# Changing a minibinder against bacterial NADH dehydrogenase

Target, bacterial NADH dehydrogenase: MNSMNNIKEDISKRFENVIFEEVSKQQLSVDMKKDNIHSALAYLKSSGWDQLTFLTCVDWIEIKKFQLVYVLMNWDEGITINLRTEIDRDNPIMDSIISIFPGAEYYERDVHEFFGVNFPGNPNYEKDLFLEIWDDMPPMRKDFDPLAYSKRKFPDREYKAEFIPEGDEL

Starting binder: SREERRRLILRIIDRAEEEIERRLGGDERRVQLARRFIQHLRFQALIENEDPERVYYQLQLFIEDN

Here is the predicted structure of the unmutated complex.
């Protein structure tokens, strides 16, 4: 518990306008401005959060924001930090973090492919990994309609008139 | 209810993850790509309390059709 309070205090001393959420005794969410993310990542890495375990995006379409989520693990302290920032959904740009965490390269490519976020500084961010030939909006955006897309691409497939909620066939 | 939707979403995703091994076993690169796709989708779907139907058809497109 000293470790959780210590890192919260250290972050608060170094960065303005930070919001914390203790998700559990082992998981802390930290919200901050986009401009502080690179400095925060470098600081956290030097403080023992030296493993980037995930990088993803949440589409907050109703407020016209994407939220980037950087998941960092400190195995010595046993604490995961979710570092989070909002960027504009209409012009989604975030400088690449691969200079700090080289393992972010493929996560940034995923996020570009699925959400359409641009990552200047990643030389490969525009290369699709999963959807070689994709002809519609980035498909994890909340306004993408996968059923309508599927009916357009596979018009001869049988589609159920209503979705029965029990999750029994996939 | 909200909790019932969340439980259904988790079941749909868990089944899709089980299908990865059967469909892509032997192609380790495709398995890792598909697992990362599901990891992103799981994160979104649970935080947003998504529509289970949307999640189902999204998984069908990316796991079964690609």
């Amino acid at each position: 518990m000293n470790s959780m309070n210590n890192i919260k205090e250290d972050i608060s001393k170094r960065f303005e306008n930070v919001i914390f959420e203790e998700v559990s005794k082992q998981q802390l969410s930290v919200d901050m401005k986009k401009d502080n993310i690179h400095s925060a990542l470098a600081y956290l890495k030097s403080s023992g959060w030296d493993q980037l375990t995930f990088l993803t995006c949440v589409d907050w379409i109703e407020i016209k924001k994407f939220q980037l989520v950087y998941v960092l693990m400190n195995w010595d302290e046993g604490i995961t930090i979710n570092l989070r920032t909002e960027i504009d959904r209409d012009n989604p740009i975030m400088d690449s973090i691969i200079s700090i965490f080289p393992g972010a390269e493929y996560y940034e490519r995923d996020v570009h492919e699925f959400f359409g976020v641009n990552f200047p500084g990643n030389p490969n961010y525009e290369k699709d990994l999963f959807l070689e030939i994709w002809d519609d909006m980035p498909p994890m955006r909340k306004d993408f309609d996968p059923l309508a897309y599927s009916k357009r691409k596979f018009p001869d497939r049988e589609y159920k008139a209503e979705f029965i909620p029990e999750g029994d066939e996939l | 209810s909200r909790e019932e939707r969340r439980r259904l979403i988790l079941r749909i995703i868990d089944r899709a993850e089980e299908e990865i091994e059967r469909r892509l076993g032997g192609d380790e690169r495709r398995v890792q790509l598909a697992r990362r796709f599901i990891q992103h989708l799981r994160f979104q779907a649970l935080i947003e309390n998504e529509d289970p139907e949307r999640v189902y058809y999204q998984l069908q497109l990316f796991i079964e059709d690609n």

All structures and outcomes described here were predicted by models, and none was checked by experiment.

## Candidate 1: R to L at position 15, F to G at 37, H to W at 40

Binder R15, in helix 1, contacted target D168. In helix 2, F37 and H40 lay against target F114 and M140, and H40 hydrogen-bonded to target T56 and D110. Predicted affinity fell sharply, so the starting sequence remained the working design. The candidate could not be placed reliably on the target, leaving no contacts to interpret.

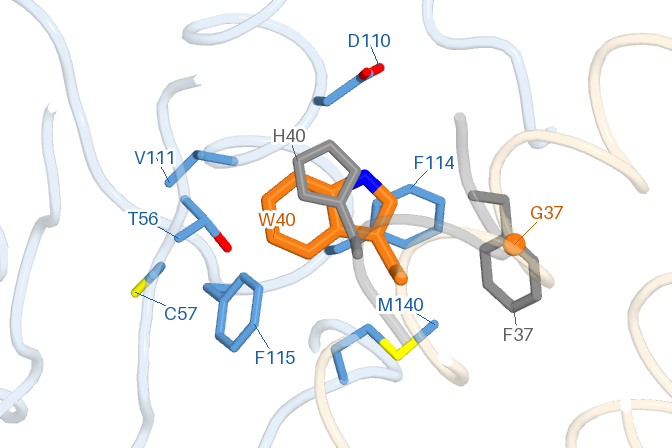
H to W at 40 and F to G at 37 (old side chains gray, new orange), near target T56, F114 and M140 (blue). The close-ups each come from a single predicted structure, whose polar contacts are dashed; the text counts only contacts that most of the models share.

## Candidate 2: E to Q at position 64

E64, in the binder's tail, only grazed target L170. Predicted binding was essentially unchanged, and the change was not kept. Q64 found no lasting partner, suggesting that this charge contributed little.

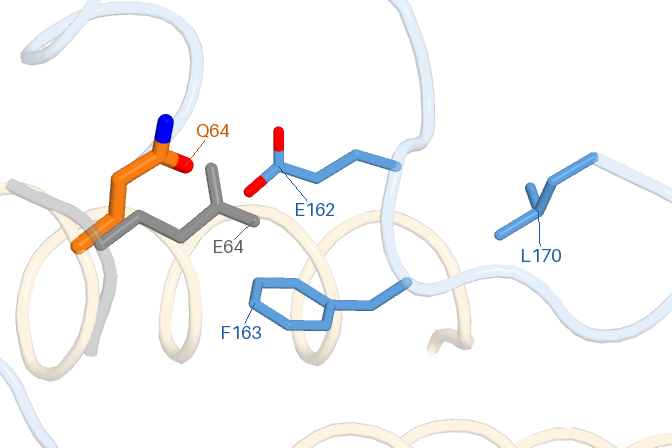
E to Q at 64, with target E162, F163 and L170.

## Candidate 3: R to S at position 15, H to M at 40, R to K at 54

Binder R15 touched target D168, H40 bonded to target T56 and D110, and R54, in helix 3, bonded to the target backbone at R141 and F144. The candidate ranked worse and was dropped. S15 lost contact, M40 made only nonpolar contacts, and K54 bonded to target K142 instead. Lost hydrogen bonds at any of these sites may have mattered.

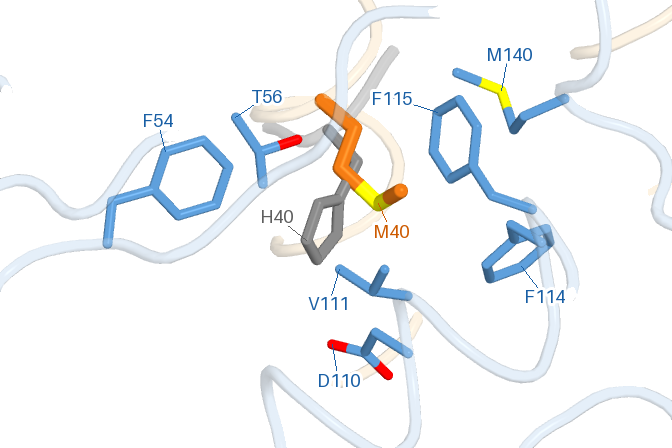
H to M at 40, with target F114, F115 and M140.

## Candidate 4: Q to R at position 60

Binder Q60, in helix 3, hydrogen-bonded to target R157. The change was predicted to be harmless but brought no gain, and it was left out. R60 formed a salt bridge with target E162 and bonded to the nearby backbone. Such polar contacts may barely repay the cost of displacing water.

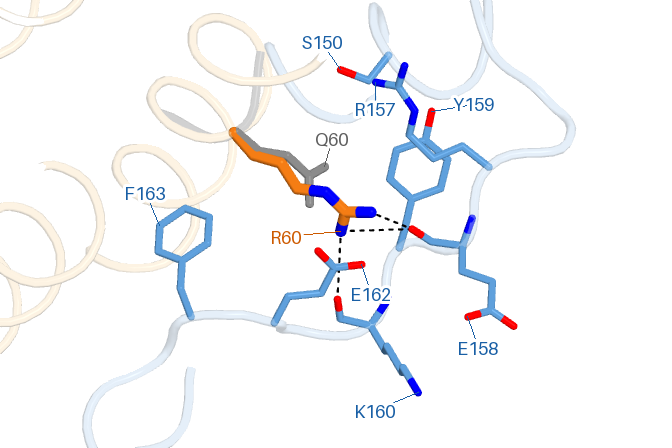
Q to R at 60, with target R157, E158, K160 and E162.

## Candidate 5: H to W at position 40

Binder H40 occupied a pocket formed by target F54, T56, D110, F114 and M140. With tryptophan there, predicted binding was much weaker, and histidine stayed. W40 additionally reached target V111 and F115 but lost the hydrogen bonds, while neighboring binder R36 and F37 gave up some packing. The double ring was probably too bulky to fit without disturbing them.

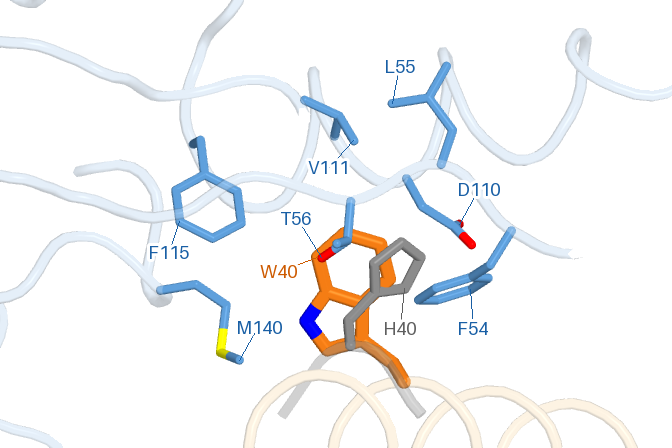
H to W at 40, with target F54, T56, D110 and M140.

## Candidate 6: R to W at position 36

Binder R36, in helix 2, rested on target Y106 and Y107 and formed a salt bridge with D110. Predicted affinity fell, and the change was discarded. W36 touched only target Y106. A neutral, rigid ring apparently could not replace a long side chain carrying positive charge to an aspartate.

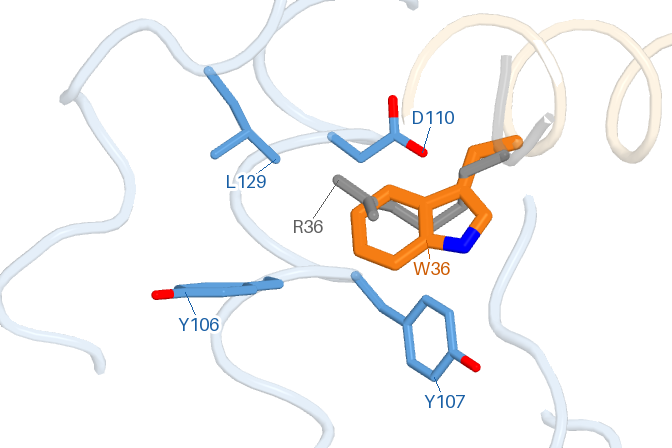
R to W at 36, with target Y106, Y107 and D110.

## Candidate 7: I to V at position 12, R to Y at 29, R to I at 36

Binder I12, in helix 1, touched target G167. In helix 2, R29 brushed target L129 and R36 paired with target D110. Together the changes were predicted to be harmful, and none was kept. All the new side chains made only marginal contact. Losing the salt bridge was a plausible cause, consistent with candidate 6.

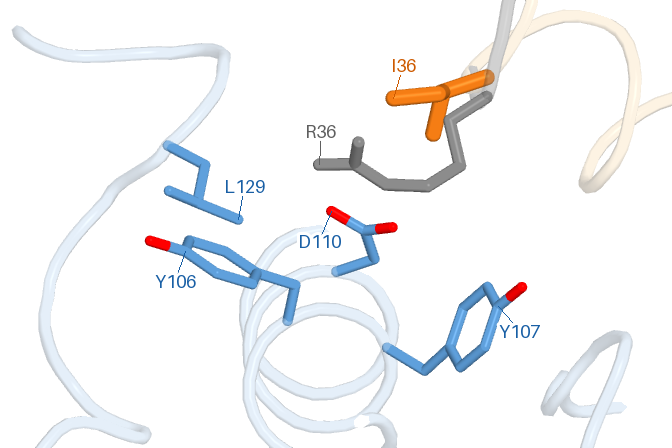
R to I at 36, with target Y106, Y107 and D110.

## Candidate 8: I to W at position 12, R to P at 15, Q to I at 39

Binder I12 and R15 contacted target G167 and D168, while Q39, in helix 2, lay against target F54. The candidate ranked level with the working design, which stayed. The binder shifted, with W12 meeting target I164, P15 losing contact and I39 still on target F54. Proline usually disrupts helices, so its tolerance suggested that this stretch contributed little.

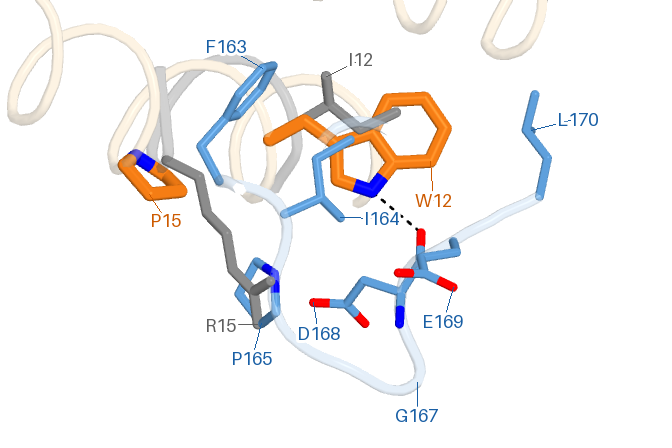
I to W at 12 and R to P at 15, with target I164, G167 and D168.

## Candidate 9: L to M at position 33, E to G at 48, L to A at 59

Binder L33, in helix 2, touched target L129 and F130. Loop residue E48 paired with target K142, and L59, in helix 3, skimmed target L170. Predicted affinity held steady, and the changes were not adopted. M33 preserved leucine's contacts, while G48 and A59 had none that persisted, so the salt bridge at 48 appeared dispensable.

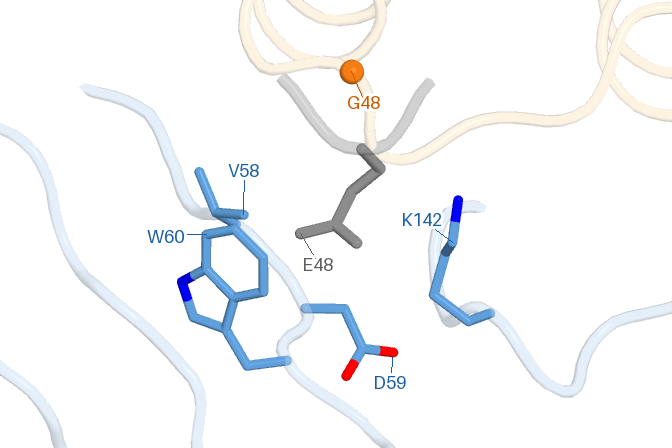
E to G at 48, with target V58, W60 and K142.

## Candidate 10: R to W at position 36, H to W at 40, E to V at 53

Binder R36 and H40 both engaged target D110, and E53, in helix 3, leaned on target F163. The combination ranked far worse and was rejected. No dependable bound arrangement emerged, but each tryptophan had already been unfavorable alone.

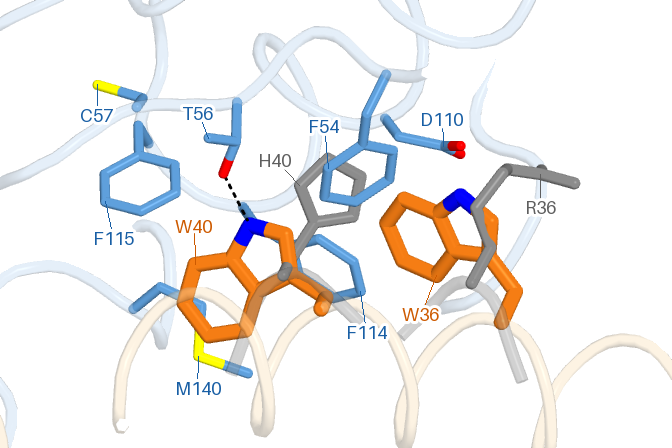
R to W at 36 and H to W at 40, with target F54, D110 and F114.

## Candidate 11: Q to L at position 58

Binder Q58, in helix 3, hydrogen-bonded to the backbone of target P139 and touched P146. Predicted affinity rose, and this became the working design. L58 nestled against target P139, F144 and P146. These proline and phenylalanine rings offered a nonpolar surface, where burying leucine probably gained more than the hydrogen bond had provided.

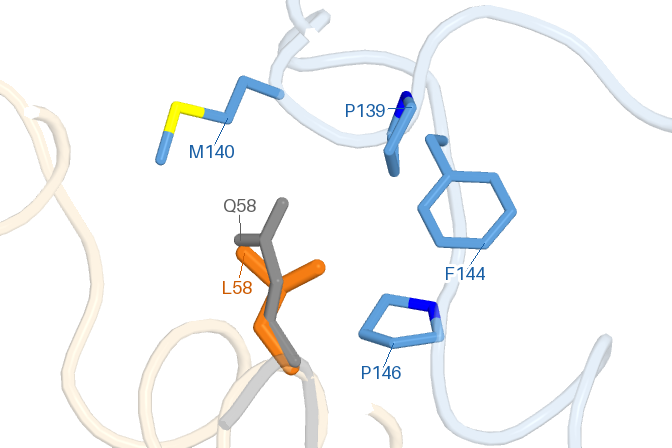
Q to L at 58, with target P139, F144 and P146.

## Candidate 12: A to L at position 34, L to V at 41, N to Q at 66

In binder helix 2, A34 grazed target F130 and L41 touched target M140, while terminal N66 had no stable partner. Predicted binding stayed about the same, and the working design was retained. The replacements behaved much like the originals, which probably explained the tie.

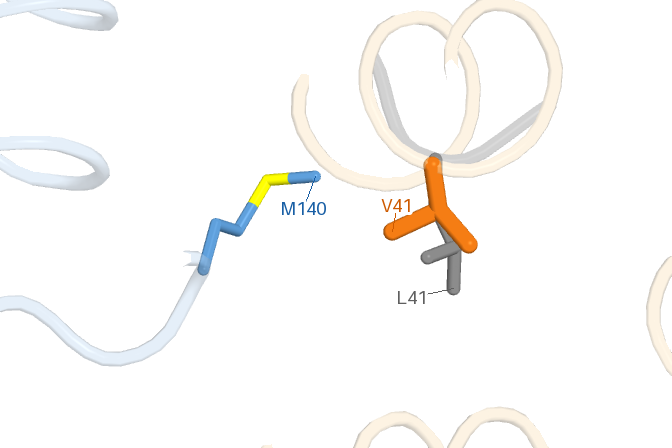
L to V at 41, with target M140.

## Candidate 13: R to K at position 11, H to N at 40, L to V at 58

Binder R11, in helix 1, now paired with target D168, H40 sat in its pocket, and L58 covered target P139, F144 and P146. Predicted binding was weaker, and nothing was carried forward. K11 lost the salt bridge, N40 still bonded to target T56 but left F54 and D110, and binder V58 no longer reached target P139. Shorter side chains may have underfilled these sites, though their effects could not be separated.

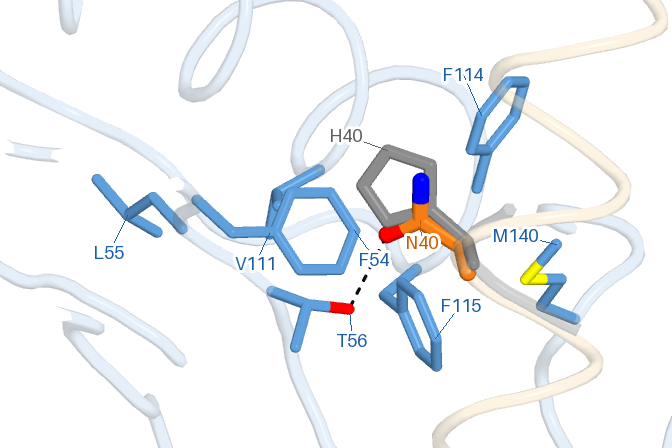
H to N at 40, with target T56, F114 and M140.

## Candidate 14: R to K at position 29, H to F at 40, E to D at 48

In the working design, R29 bonded to the backbone of target L129 and paired with E132, H40 bonded to target T56 and D110, and E48 had no lasting contact. The set was predicted to be helpful, and all three changes joined L58 in the working design.

K29 kept the salt bridge and D48 remained free. F40 gave up the hydrogen bonds but retained histidine's packing partners and added target V111 and F115. Tryptophan had reached those same residues, so a single nonpolar ring may have filled the pocket with less strain. However, phenylalanine was never tried alone.

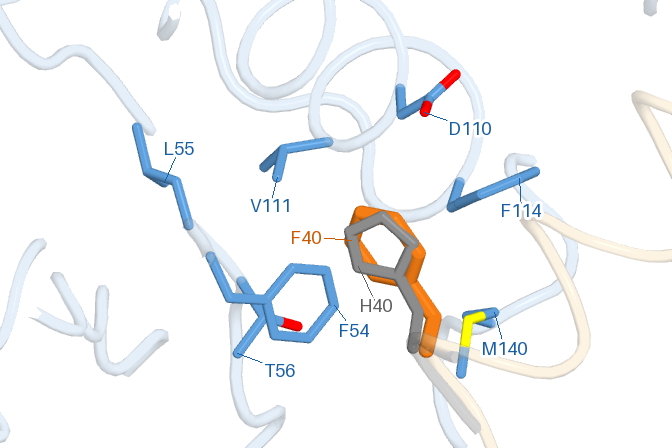
H to F at 40, with target F54, V111, F114 and M140.

## Candidate 15: L to I at position 8, I to Q at 12, E to Y at 53

Binder L8, in helix 1, touched target P165, I12 brushed target F163 and L170, and E53 rested on F163. Predicted affinity fell steeply, and the changes were dropped. I8 and Y53 kept the same partners, and Q12 stayed marginal. Binder L58 and L61 lost some packing, but the contacts did not explain so large a fall.

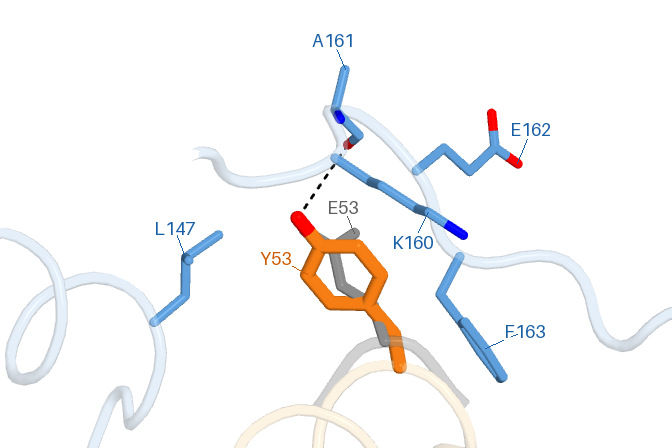
E to Y at 53, with target L147, E162 and F163.

## Candidate 16: E to Q at position 50, P to S at 52, Q to M at 60

Binder loop residue E50 skimmed target K142, P52 lay on target F163 at the start of helix 3, and Q60 grazed target R157 and Y159. This candidate ranked far worse and was set aside. M60 now touched target F163, S52 had left it, and the binder shifted, pulling F40 off target F54 and T56. The rigid proline may have helped position the helices.

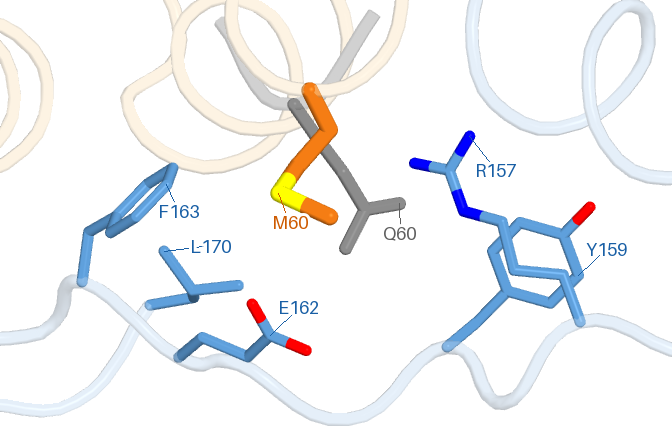
Q to M at 60, with target R157, Y159 and F163.

## Candidate 17: Y to W at position 57

Binder Y57, in helix 3, sat against target P146 and L147. The change was predicted to be harmful, so tyrosine stayed. W57 additionally reached target Y159, K160 and A161, but binder F40 lost target T56 and V111. The larger ring seemed to gain outlying contacts at the expense of the central pocket.

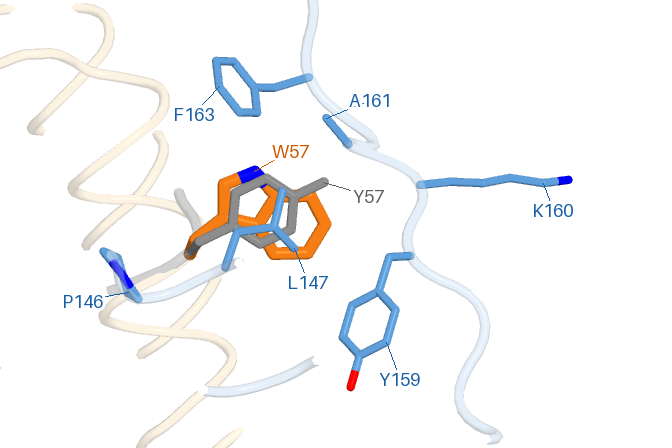
Y to W at 57, with target P146, L147 and Y159.

## Candidate 18: I to L at position 47

Binder I47, at the end of helix 2, pressed against target V58. Predicted binding was weaker with leucine, which was not kept. L47 scarcely reached that valine. The two side chains are equal in size, so isoleucine's branch near the backbone probably made the closer fit.

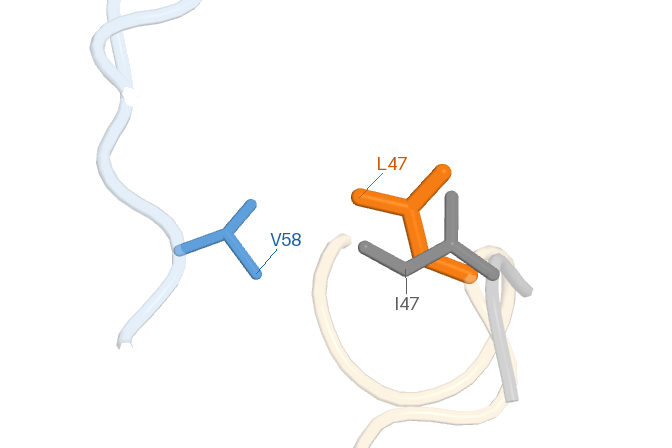
I to L at 47, with target V58.

## Candidate 19: E to D at position 53, L to M at 58, N to L at 66

Binder E53 touched target F163, L58 covered its nonpolar patch, and N66 now met target F154. Predicted affinity fell, leaving the working design in place. D53 lost target F163, M58 kept leucine's partners and L66 added target W134. The binder also shifted, loosening F40 from target T56 and V111, which may have outweighed the gains.

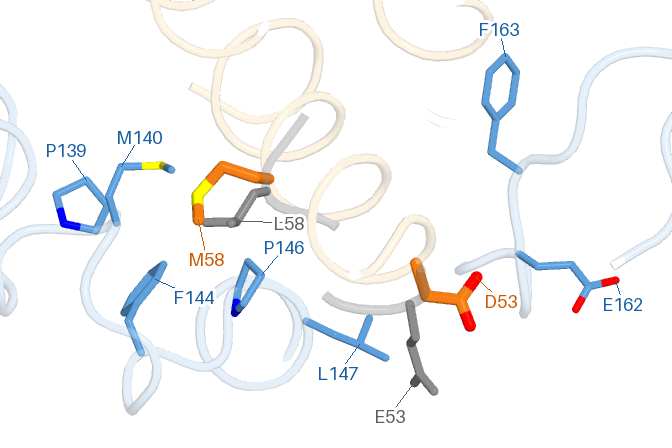
L to M at 58 and E to D at 53, with target P139, F144, P146 and F163.

## The resulting design

Candidate 14 was the best overall and ranked far better than the start. It carried R to K at position 29, H to F at 40, E to D at 48 and Q to L at 58.

Final binder: SREERRRLILRIIDRAEEEIERRLGGDEKRVQLARRFIQFLRFQALIDNEDPERVYYLLQLFIEDN

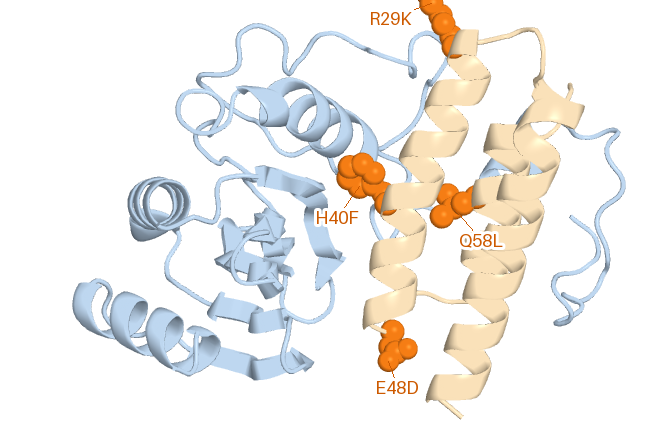
The final complex, with the target pale blue, the binder pale orange and the changed side chains as orange spheres.

## What this target wants from a binder

The predictions favored an interface carried by binder helices 2 and 3. Position 40 appeared best served by a single aromatic ring in the pocket around target F54, F114 and M140, with phenylalanine in the best combination. Leucine at 58, against target P139, F144 and P146, was the only gain traced to a single change.

They also favored keeping arginine at 36 beside target D110, isoleucine at 47 against target V58, and tyrosine at 57. Binder F37, F43 and L61 supplied further nonpolar packing, and R54 bonded to the target backbone, although none was varied alone. Positions 15, 48 and 64 appeared tolerant.

The predictions argued against tryptophan at 36, 40 or 57 and, less certainly, against shrinking 40 or 58 or replacing P52. Extra contacts at the edges did not raise predicted affinity when the fit around position 40 loosened.